Interviewer: The target is a tetratricopeptide repeat from Myroides: MDIKTQSDQNILEQKILNHNLAINHLELAIKYHFDASRYFENGDIDKAIECNAKAQDSTNKAVEYSSKIDHNHLSK

The starting nanobody, numbered sequentially along its chain, is: QVQLVESGGGLVQPGGSLRLSCAASRSLADGYQVGWYRQAPGKERESVASHIEVGRTNYADSVKGRFTISRDNAKNTVYLQMNSLKPEDTAVYYCTTLDIERAEYSWGQGTQVTVSS

Co-folded model of the target and the binder:
Amino acid sequence: MDIKTQSDQNILEQKILNHNLAINHLELAIKYHFDASRYFENGDIDKAIECNAKAQDSTNKAVEYSSKIDHNHLSK
Amino acid sequence: QVQLVESGGGLVQPGGSLRLSCAASRSLADGYQVGWYRQAPGKERESVASHIEVGRTNYADSVKGRFTISRDNAKNTVYLQMNSLKPEDTAVYYCTTLDIERAEYSWGQGTQVTVSS
């Protein structure tokens, strides 16, 4: 793909950034949910609750960054 | 801001191997995606490989099966193992990190890889 203007290149870089941020937060959410499940199974309730909170936070951040991907194309 | 220093570049014959290293000024264990980009003369910079925080790796189609990204968090070091090198792999290779919390990339100064007969 040929990027013809500086503005187009900036928009592409922002989309790539937001996709990478969303990817990282989605994978963290999966990891934290997996960890929370194992801590509940093992009876470590305090750690399970902590991991669950981290899982929910990562899920929310992933949604936030995913929603930004088309931001530069729309008047808000 | 993370400071990044690449090493291990050089001149190599087609079919050869090189291992690039990238030393980081701080721990990359939590909160960082790491990666390698390259830029050949007259071409745009392109992503070569990435390693997200929780271990998943991604590669450009042109390097799959030949290149492997890894990291050693105990040494704050990112690696790119490059096998079966081709003249088309000739480029300056840049180590990158993405600070996930700050949404910021950091870049090294680059290391030259030249693949020629």
């Amino acid at each position: 793909m040929d990027i013809k203007t500086q503005s187009d290149q900036n928009i592409l870089e922002q989309k790539i950034l937001n996709h990478n941020l969303a990817i990282n937060h989605l994978e963290l959410a999966i990891k934290y949910h997996f960890d929370a499940s194992r801590y509940f199974e093992n009876g470590d309730i305090d750690k399970a609750i902590e991991c669950n909170a981290k899982a929910q936070d990562s899920t929310n951040k992933a949604v936030e960054y995913s929603s930004k991907i088309d931001h530069n194309h729309l008047s808000k | 801001q993370v400071q990044l220093v690449e090493s291990g570049g050089g001149l190599v014959q087609p079919g050869g191997s090189l291992r690039l290293s990238c030393a980081a000024s701080r721990s990359l264990a939590d909160g960082y995606q790491v990666g390698w980009y390259r830029q050949a003369p007259g071409k745009e910079r392109e992503s070569v490989a990435s390693h997200i925080e929780v271990g998943r790796t991604n590669y450009a189609d042109s390097v799959k099966g030949r290149f492997t990204i890894s990291r050693d968090n105990a040494k704050n070091t990112v690696y790119l193992q490059m096998n079966s090198l081709k003249p088309e792999d000739t480029a300056v290779y840049y180590c990158t990190t993405l600070d996930i919390e700050r949404a910021e990339y950091s870049w090294g100064q680059g290391t030259q890889v030249t693949v020629s007969s």

Designer: Every structure and outcome here comes from a model's prediction, and none from an experiment.

Interviewer: What happens with tyrosine in place of Asn58, in the binder's CDR2?

Designer: Predicted binding is essentially unchanged, so the starting design remains the parent. Asn58 has no lasting contact with the target, whereas the longer tyrosine hydrogen-bonds to target Glu27. Binder Ala103 meanwhile loses touch with target Leu21, which may offset the gain.

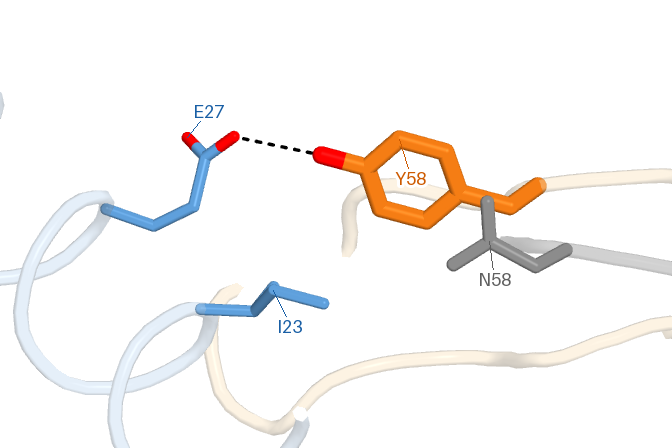
Tyrosine (orange) in place of binder Asn58 (gray), with target Ile23 and Glu27 (blue). Here and below, any dashes link polar atoms that lie close in one sampled model; a bond that most other predictions lack is treated as absent in the text.

Interviewer: And in CDR3, arginine in place of Leu98 with aspartate in place of Ala103?

Designer: That variant is predicted to bind worse. In the parent, Leu98 rests against target Leu17, Asn20 and Leu21, and Ala103 also meets Leu21. Charges probably suit this greasy patch poorly, though the variant has no reliable placement to confirm that.

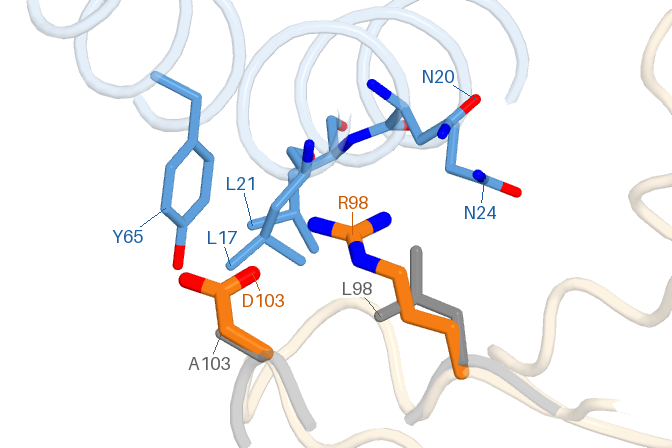
Arginine and aspartate in place of binder Leu98 and Ala103, overlaid on the parent's pose near target Leu17, Asn20 and Leu21.

Interviewer: What about isoleucine in place of the binder's Val54 and tyrosine in place of Leu98?

Designer: The calculation disfavors the pair and leaves the binding geometry uncertain. Val54, in CDR2, normally lies against target Glu27 and Leu28. Both substitutions enlarge side chains that already touch the helix, so crowding at either site is plausible.

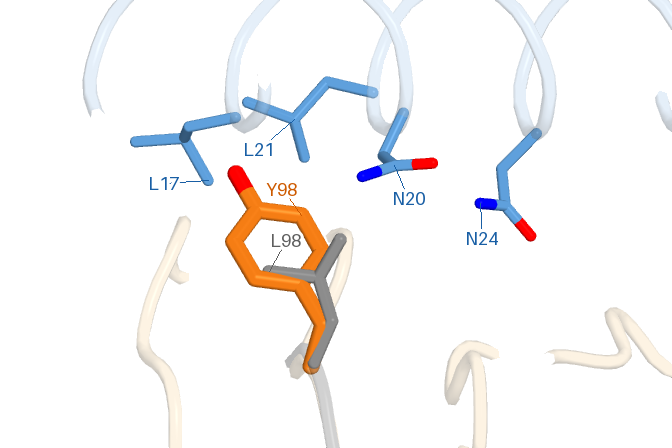
Tyrosine in place of binder Leu98, overlaid on the parent's pose beside target Leu17, Asn20 and Leu21.

Interviewer: Suppose CDR3 has glycine in place of Leu98 and proline in place of Ile100.

Designer: This is a poorer predicted binder, with no dependable docking. The parent's Ile100 contacts target Asn24 and His25. Glycine removes the side chain covering the target's leucines, while proline restricts the backbone, so both packing and loop shape may suffer.

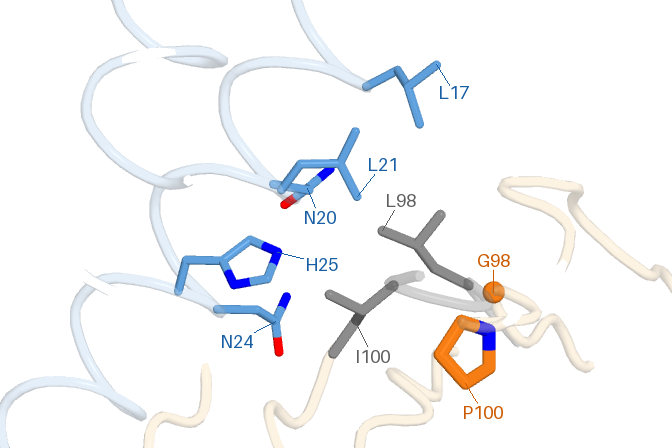
Glycine and proline in place of binder Leu98 and Ile100, overlaid on the parent's pose near target Leu17, Leu21, Asn24 and His25.

Interviewer: How does the binder fare with leucine in place of Gln33 and threonine in place of Ile100?

Designer: Together they are computed to be unfavorable. Gln33, in CDR1, touches target Asn20 and hydrogen-bonds to Asn24, a bond leucine's side chain cannot make. Threonine also offers less nonpolar surface than isoleucine. Either loss could matter, and the new contacts are unresolved.

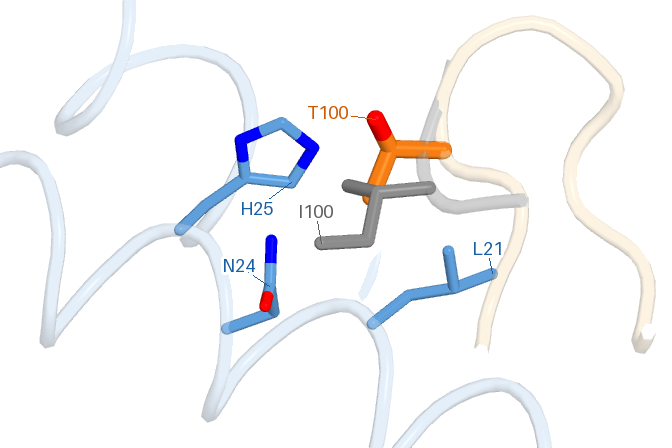
Threonine in place of binder Ile100, with target Leu21, Asn24 and His25.

Interviewer: In CDR2, what about aspartate in place of Ile52 and threonine in place of Val54?

Designer: They are predicted to destabilize the complex. Ile52 sits against target Ile23, Asn24 and Glu27, with binder Val54 also touching that glutamate. No clear arrangement emerges for the variant, but aspartate might repel Glu27, and both substitutions sacrifice hydrophobic surface.

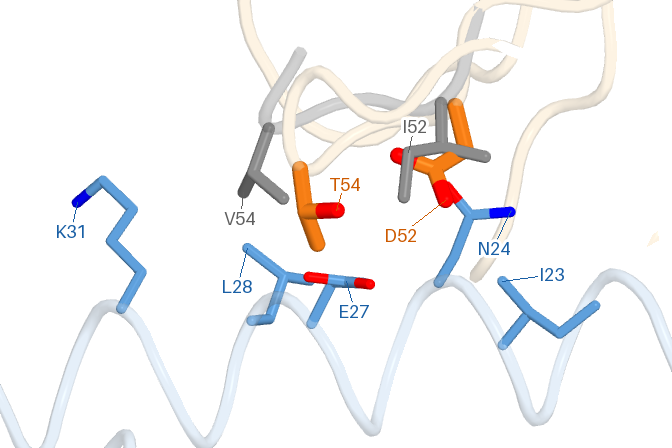
Aspartate and threonine in place of binder Ile52 and Val54, overlaid on the parent's pose near target Ile23, Glu27 and Leu28.

Interviewer: And aspartate in place of Leu98 with phenylalanine in place of Tyr105, both in CDR3?

Designer: The variant is predicted to bind worse, and its position is uncertain. Tyr105 leans on target Leu17 and hydrogen-bonds to Asn20. Phenylalanine keeps the ring but lacks the hydroxyl, while aspartate would bring charge to the target's leucines. Their effects cannot be separated here.

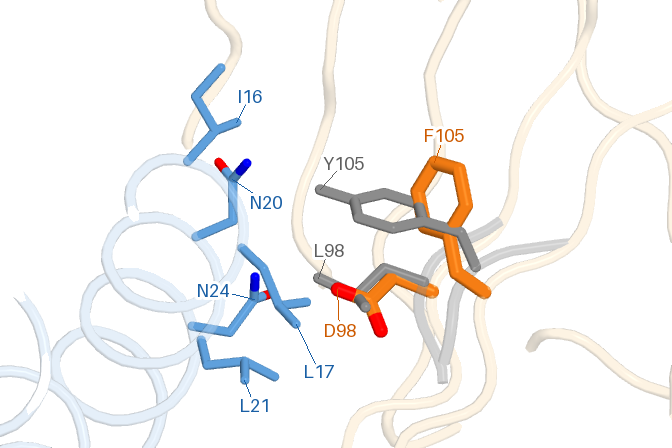
Aspartate and phenylalanine in place of binder Leu98 and Tyr105, overlaid on the parent's pose near target Leu17, Asn20 and Leu21.

Interviewer: What if the binder carries asparagine in place of Gln33 and tryptophan in place of Tyr105?

Designer: That combination is disfavored by the calculation. Asparagine retains the amide but may fall short of target Asn24, and tryptophan may fit awkwardly where tyrosine meets target Leu17 and Asn20. Without a trustworthy bound structure, both explanations are inferences.

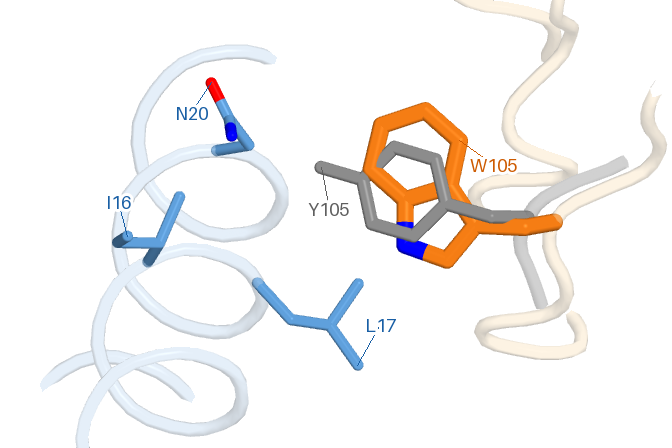
Tryptophan in place of binder Tyr105, with target Ile16, Leu17 and Asn20.

Interviewer: What does methionine in place of the binder's Ile52 do?

Designer: It is predicted to bind better, and this variant becomes the parent. Methionine touches the same target residues, Ile23, Asn24 and Glu27, but its flexible, unbranched chain may fit them more comfortably. Elsewhere, binder Ile100 gains a backbone hydrogen bond with target His25, while binder Leu98 loses contact with target Asn20.

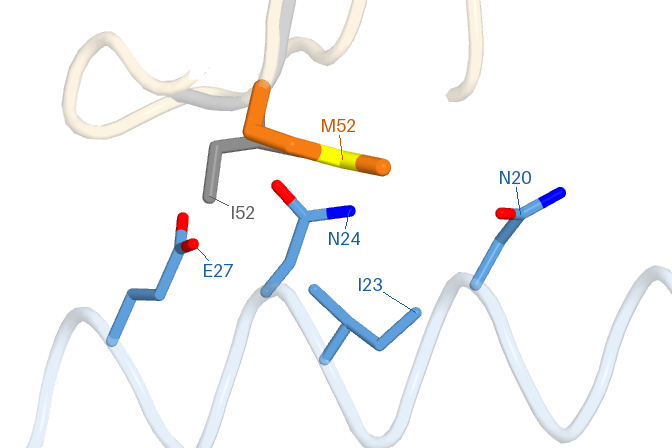
Methionine in place of binder Ile52, with target Ile23, Asn24 and Glu27.

Interviewer: How about tryptophan in place of Glu101 and tyrosine in place of Ala103, in CDR3?

Designer: They are computed to be strongly unfavorable. In the parent, Glu101 forms a salt bridge with target Lys61, and Ala103 touches target Leu21. The variant cannot be placed reliably. Losing the charge pair and accommodating bulky rings are both possible costs.

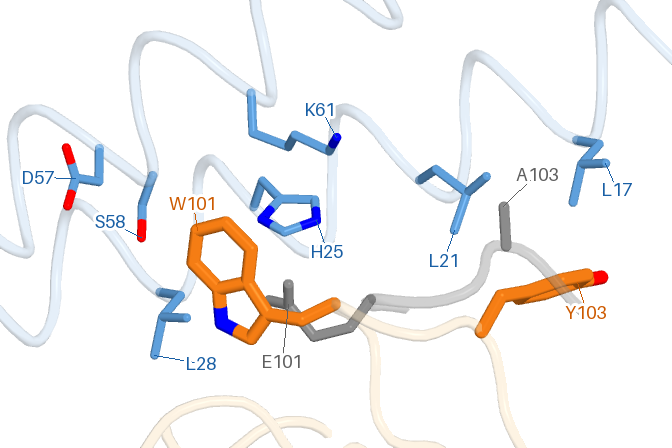
Tryptophan and tyrosine in place of binder Glu101 and Ala103, with target Leu21, His25 and Lys61.

Interviewer: And isoleucine in place of the binder's Ala103, by itself?

Designer: That gives a poorer predicted binder. Isoleucine extends alanine's contact with target Leu21 to Leu17 and Tyr65. However, binder Leu98 loses target Leu21, and hydrogen bonds disappear between binder Ile100 and target His25 and between binder Tyr105 and target Asn20. The larger side chain seems to gain its contacts at its neighbors' expense.

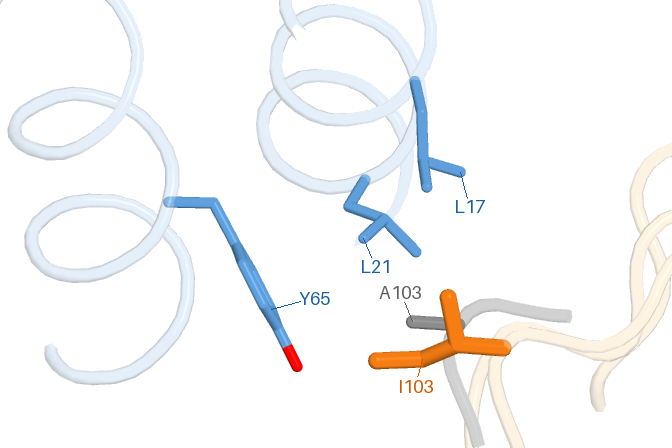
Isoleucine in place of binder Ala103, with target Leu17, Leu21 and Tyr65.

Interviewer: What follows from histidine in place of Ile100 and leucine in place of Tyr105 in that loop?

Designer: The variant is predicted to bind far worse, with no settled orientation. Histidine puts a polar ring where isoleucine fits against target Leu21, Asn24 and His25, and leucine cannot reproduce tyrosine's hydrogen bond to target Asn20. Either could undermine the loop's hold.

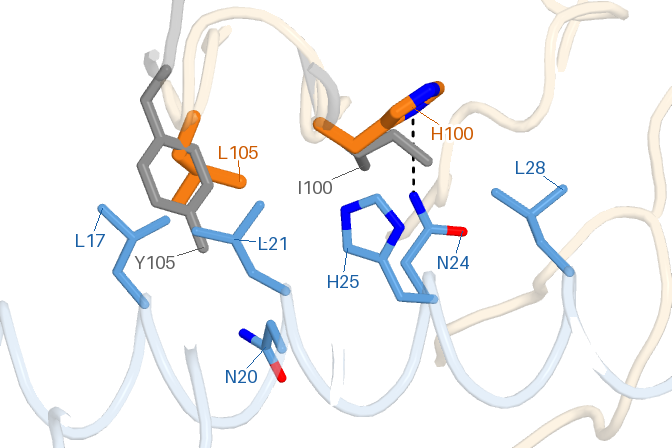
Histidine and leucine in place of binder Ile100 and Tyr105, with target Leu17, Asn20, Asn24 and His25.

Interviewer: In CDR2, what about asparagine in place of Arg56 with tyrosine in place of Asn58?

Designer: The pair is predicted to stabilize the complex, and both carry forward. Arginine's salt bridge to target Glu27 gives way to hydrogen bonds from Asn56 and Tyr58, with Asn56 still nestled against the glutamate. Target Asn20 gains a hydrogen bond from binder Gln33 and regains contact with binder Leu98. The binder's Ile100 loses its backbone bond to target His25, and its Ala103 leaves target Leu21. Tyrosine alone makes little difference in the starting design, so the benefit may come from Asn56 or from the combination.

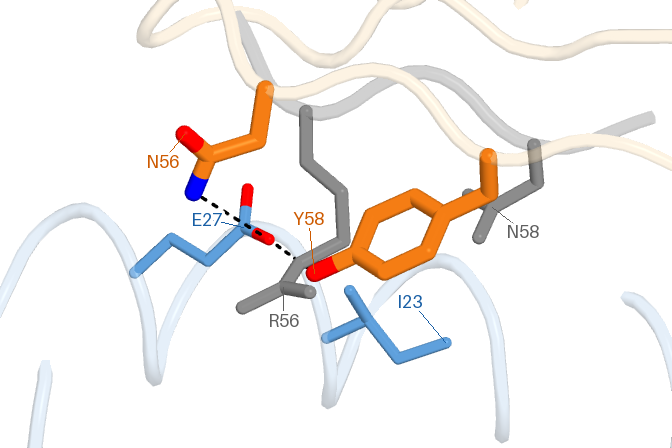
Asparagine and tyrosine in place of binder Arg56 and Asn58, with target Ile23 and Glu27.

Interviewer: Suppose the binder has serine in place of Leu98 and methionine in place of Tyr105.

Designer: The calculation heavily disfavors that variant and finds no convincing fit. Small, polar serine probably cannot cover target Leu17, Asn20 and Leu21 as leucine does. Methionine gives up the ring and hydroxyl of a tyrosine that engages target Leu17 and Asn20.

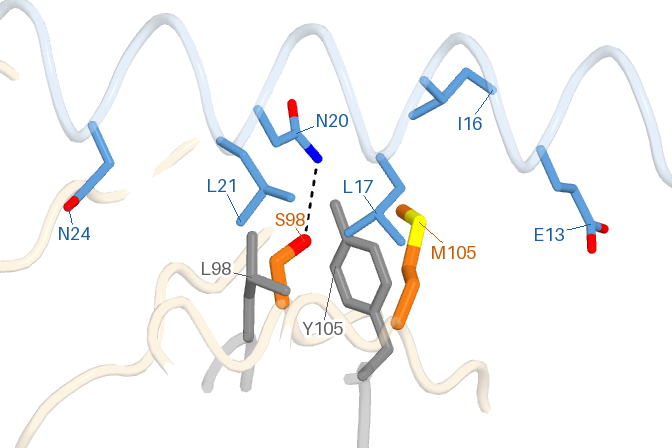
Serine and methionine in place of binder Leu98 and Tyr105, with target Leu17, Asn20 and Leu21.

Interviewer: What about just arginine in place of the binder's Ile100?

Designer: It is a much poorer predicted binder. Isoleucine lies against target Leu21, Asn24 and His25, whereas arginine's contacts cannot be assigned. This single substitution shows that the position matters in its own right, probably because a long, charged chain cannot mimic compact hydrophobic packing.

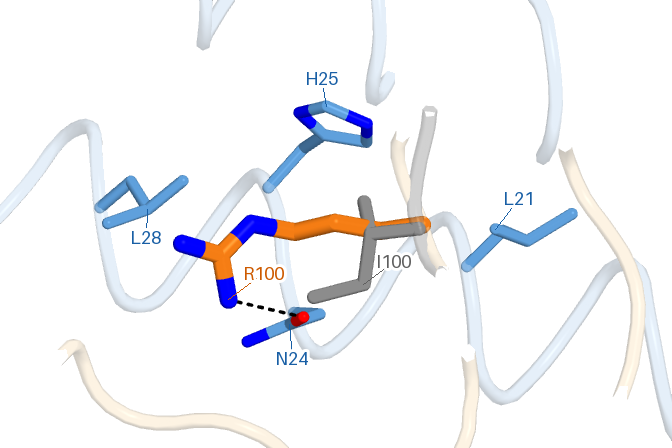
Arginine in place of binder Ile100, with target Leu21, Asn24 and His25.

Interviewer: And valine in place of Gln33, in CDR1?

Designer: That is predicted to destabilize the complex greatly. The parent's glutamine hydrogen-bonds to target Asn20 and Asn24, a role suited to an amide that can both donate and accept. Valine is shorter and nonpolar, which may explain why no well-defined binding mode remains.

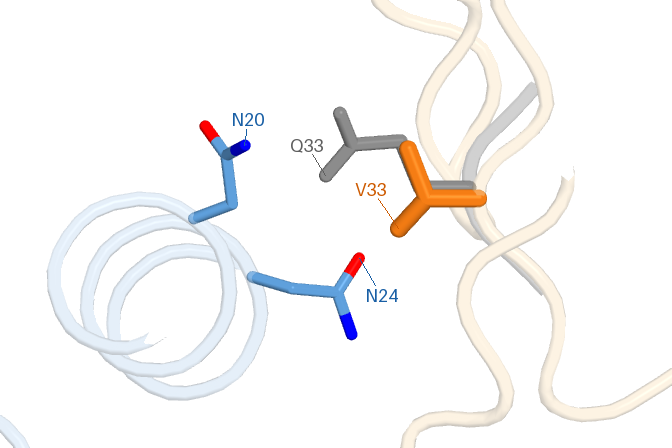
Valine in place of binder Gln33, with target Asn20 and Asn24.

Interviewer: How does the binder respond to leucine in place of Gln33 and asparagine in place of Tyr58?

Designer: It is predicted to bind much worse, and its placement is unclear. Leucine is closer to glutamine in size but still cannot hydrogen-bond to the target's asparagines. The reversion also removes the tyrosine that bonds to target Glu27, so leucine may not be solely responsible.

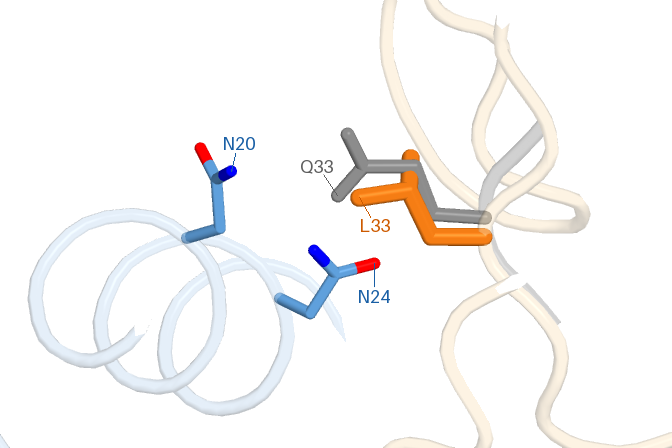
Leucine in place of binder Gln33, with target Asn20 and Asn24.

Interviewer: What happens with valine in place of Glu53 in CDR2 and arginine in place of Glu104 in CDR3?

Designer: The calculation favors this variant, making it the parent. Valine preserves the backbone hydrogen bond to target Asn24 and adds packing against Asn24 and Leu28, while binder Ala103 returns to target Leu21. Neither residue at binder position 104 makes a persistent target contact. Valine's packing is the more visible explanation, but the charge reversal could also contribute.

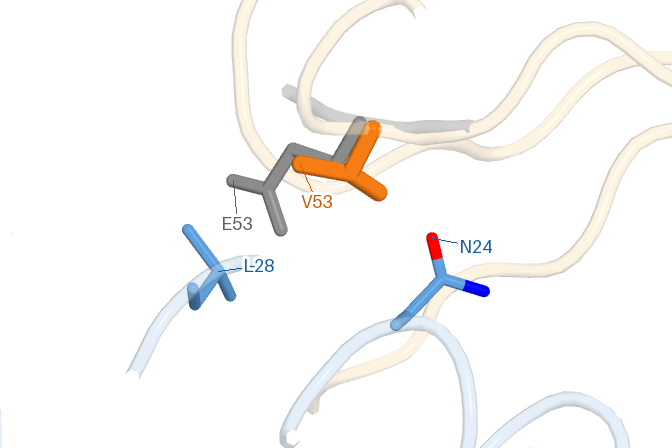
Valine in place of binder Glu53, with target Asn24 and Leu28.

Interviewer: And tyrosine in place of Ile100 with glutamate in place of Ala103, in CDR3?

Designer: They are computed to be highly unfavorable. Tyrosine contacts target His25 and Leu28 instead of Leu21 and Asn24, and binder Val53 loses its contact with Leu28. Glutamate still touches target Leu21 and both contacts and hydrogen-bonds to target Tyr65. Those gains apparently fail to compensate for displaced packing or for a charge beside leucine.

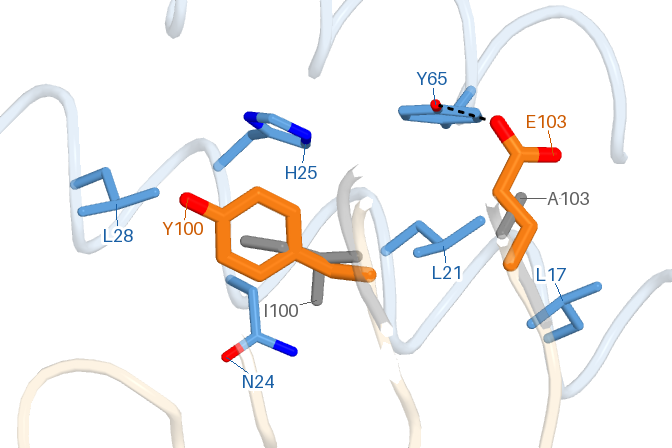
Tyrosine and glutamate in place of binder Ile100 and Ala103, with target Leu21, His25, Leu28 and Tyr65.

Interviewer: Which design comes out best overall?

Designer: The one carrying Met52, Val53, Asn56, Tyr58 and Arg104, which is predicted to bind far better than the start and has a confidently modelled interface: QVQLVESGGGLVQPGGSLRLSCAASRSLADGYQVGWYRQAPGKERESVASHMVVGNTYYADSVKGRFTISRDNAKNTVYLQMNSLKPEDTAVYYCTTLDIERARYSWGQGTQVTVSS

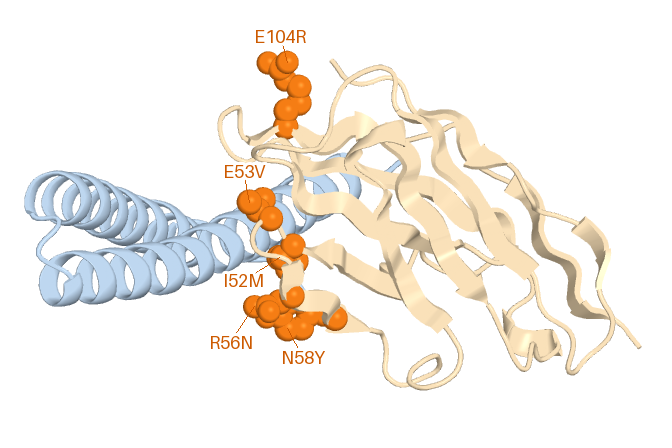
The final complex, with the target pale blue, the binder pale orange and side chains that differ from the start as orange spheres.

Interviewer: What does this target want from a binder?

Designer: The predictions favor moderately sized hydrophobic side chains along its helix, interspersed with hydrogen-bonding partners. In CDR3, Leu98, Ile100 and a small Ala103 cover the patch around target Leu17 and Leu21, while binder Tyr105 adds packing and a bond to target Asn20. In CDR1, Gln33 supplies an amide that reaches target Asn20 and Asn24. In CDR2, flexible Met52 and compact Val53 and Val54 cover the target from Ile23 to Leu28, and the binder's neutral, polar Asn56 and Tyr58 engage target Glu27.

The predictions discourage a nonpolar residue at binder position 33, arginine at 100 and extra bulk at 103. Every variant replacing Leu98 or Tyr105 is also disfavored, though always with another substitution present. Added contacts appear most useful when they leave the neighboring packing and hydrogen bonds largely intact.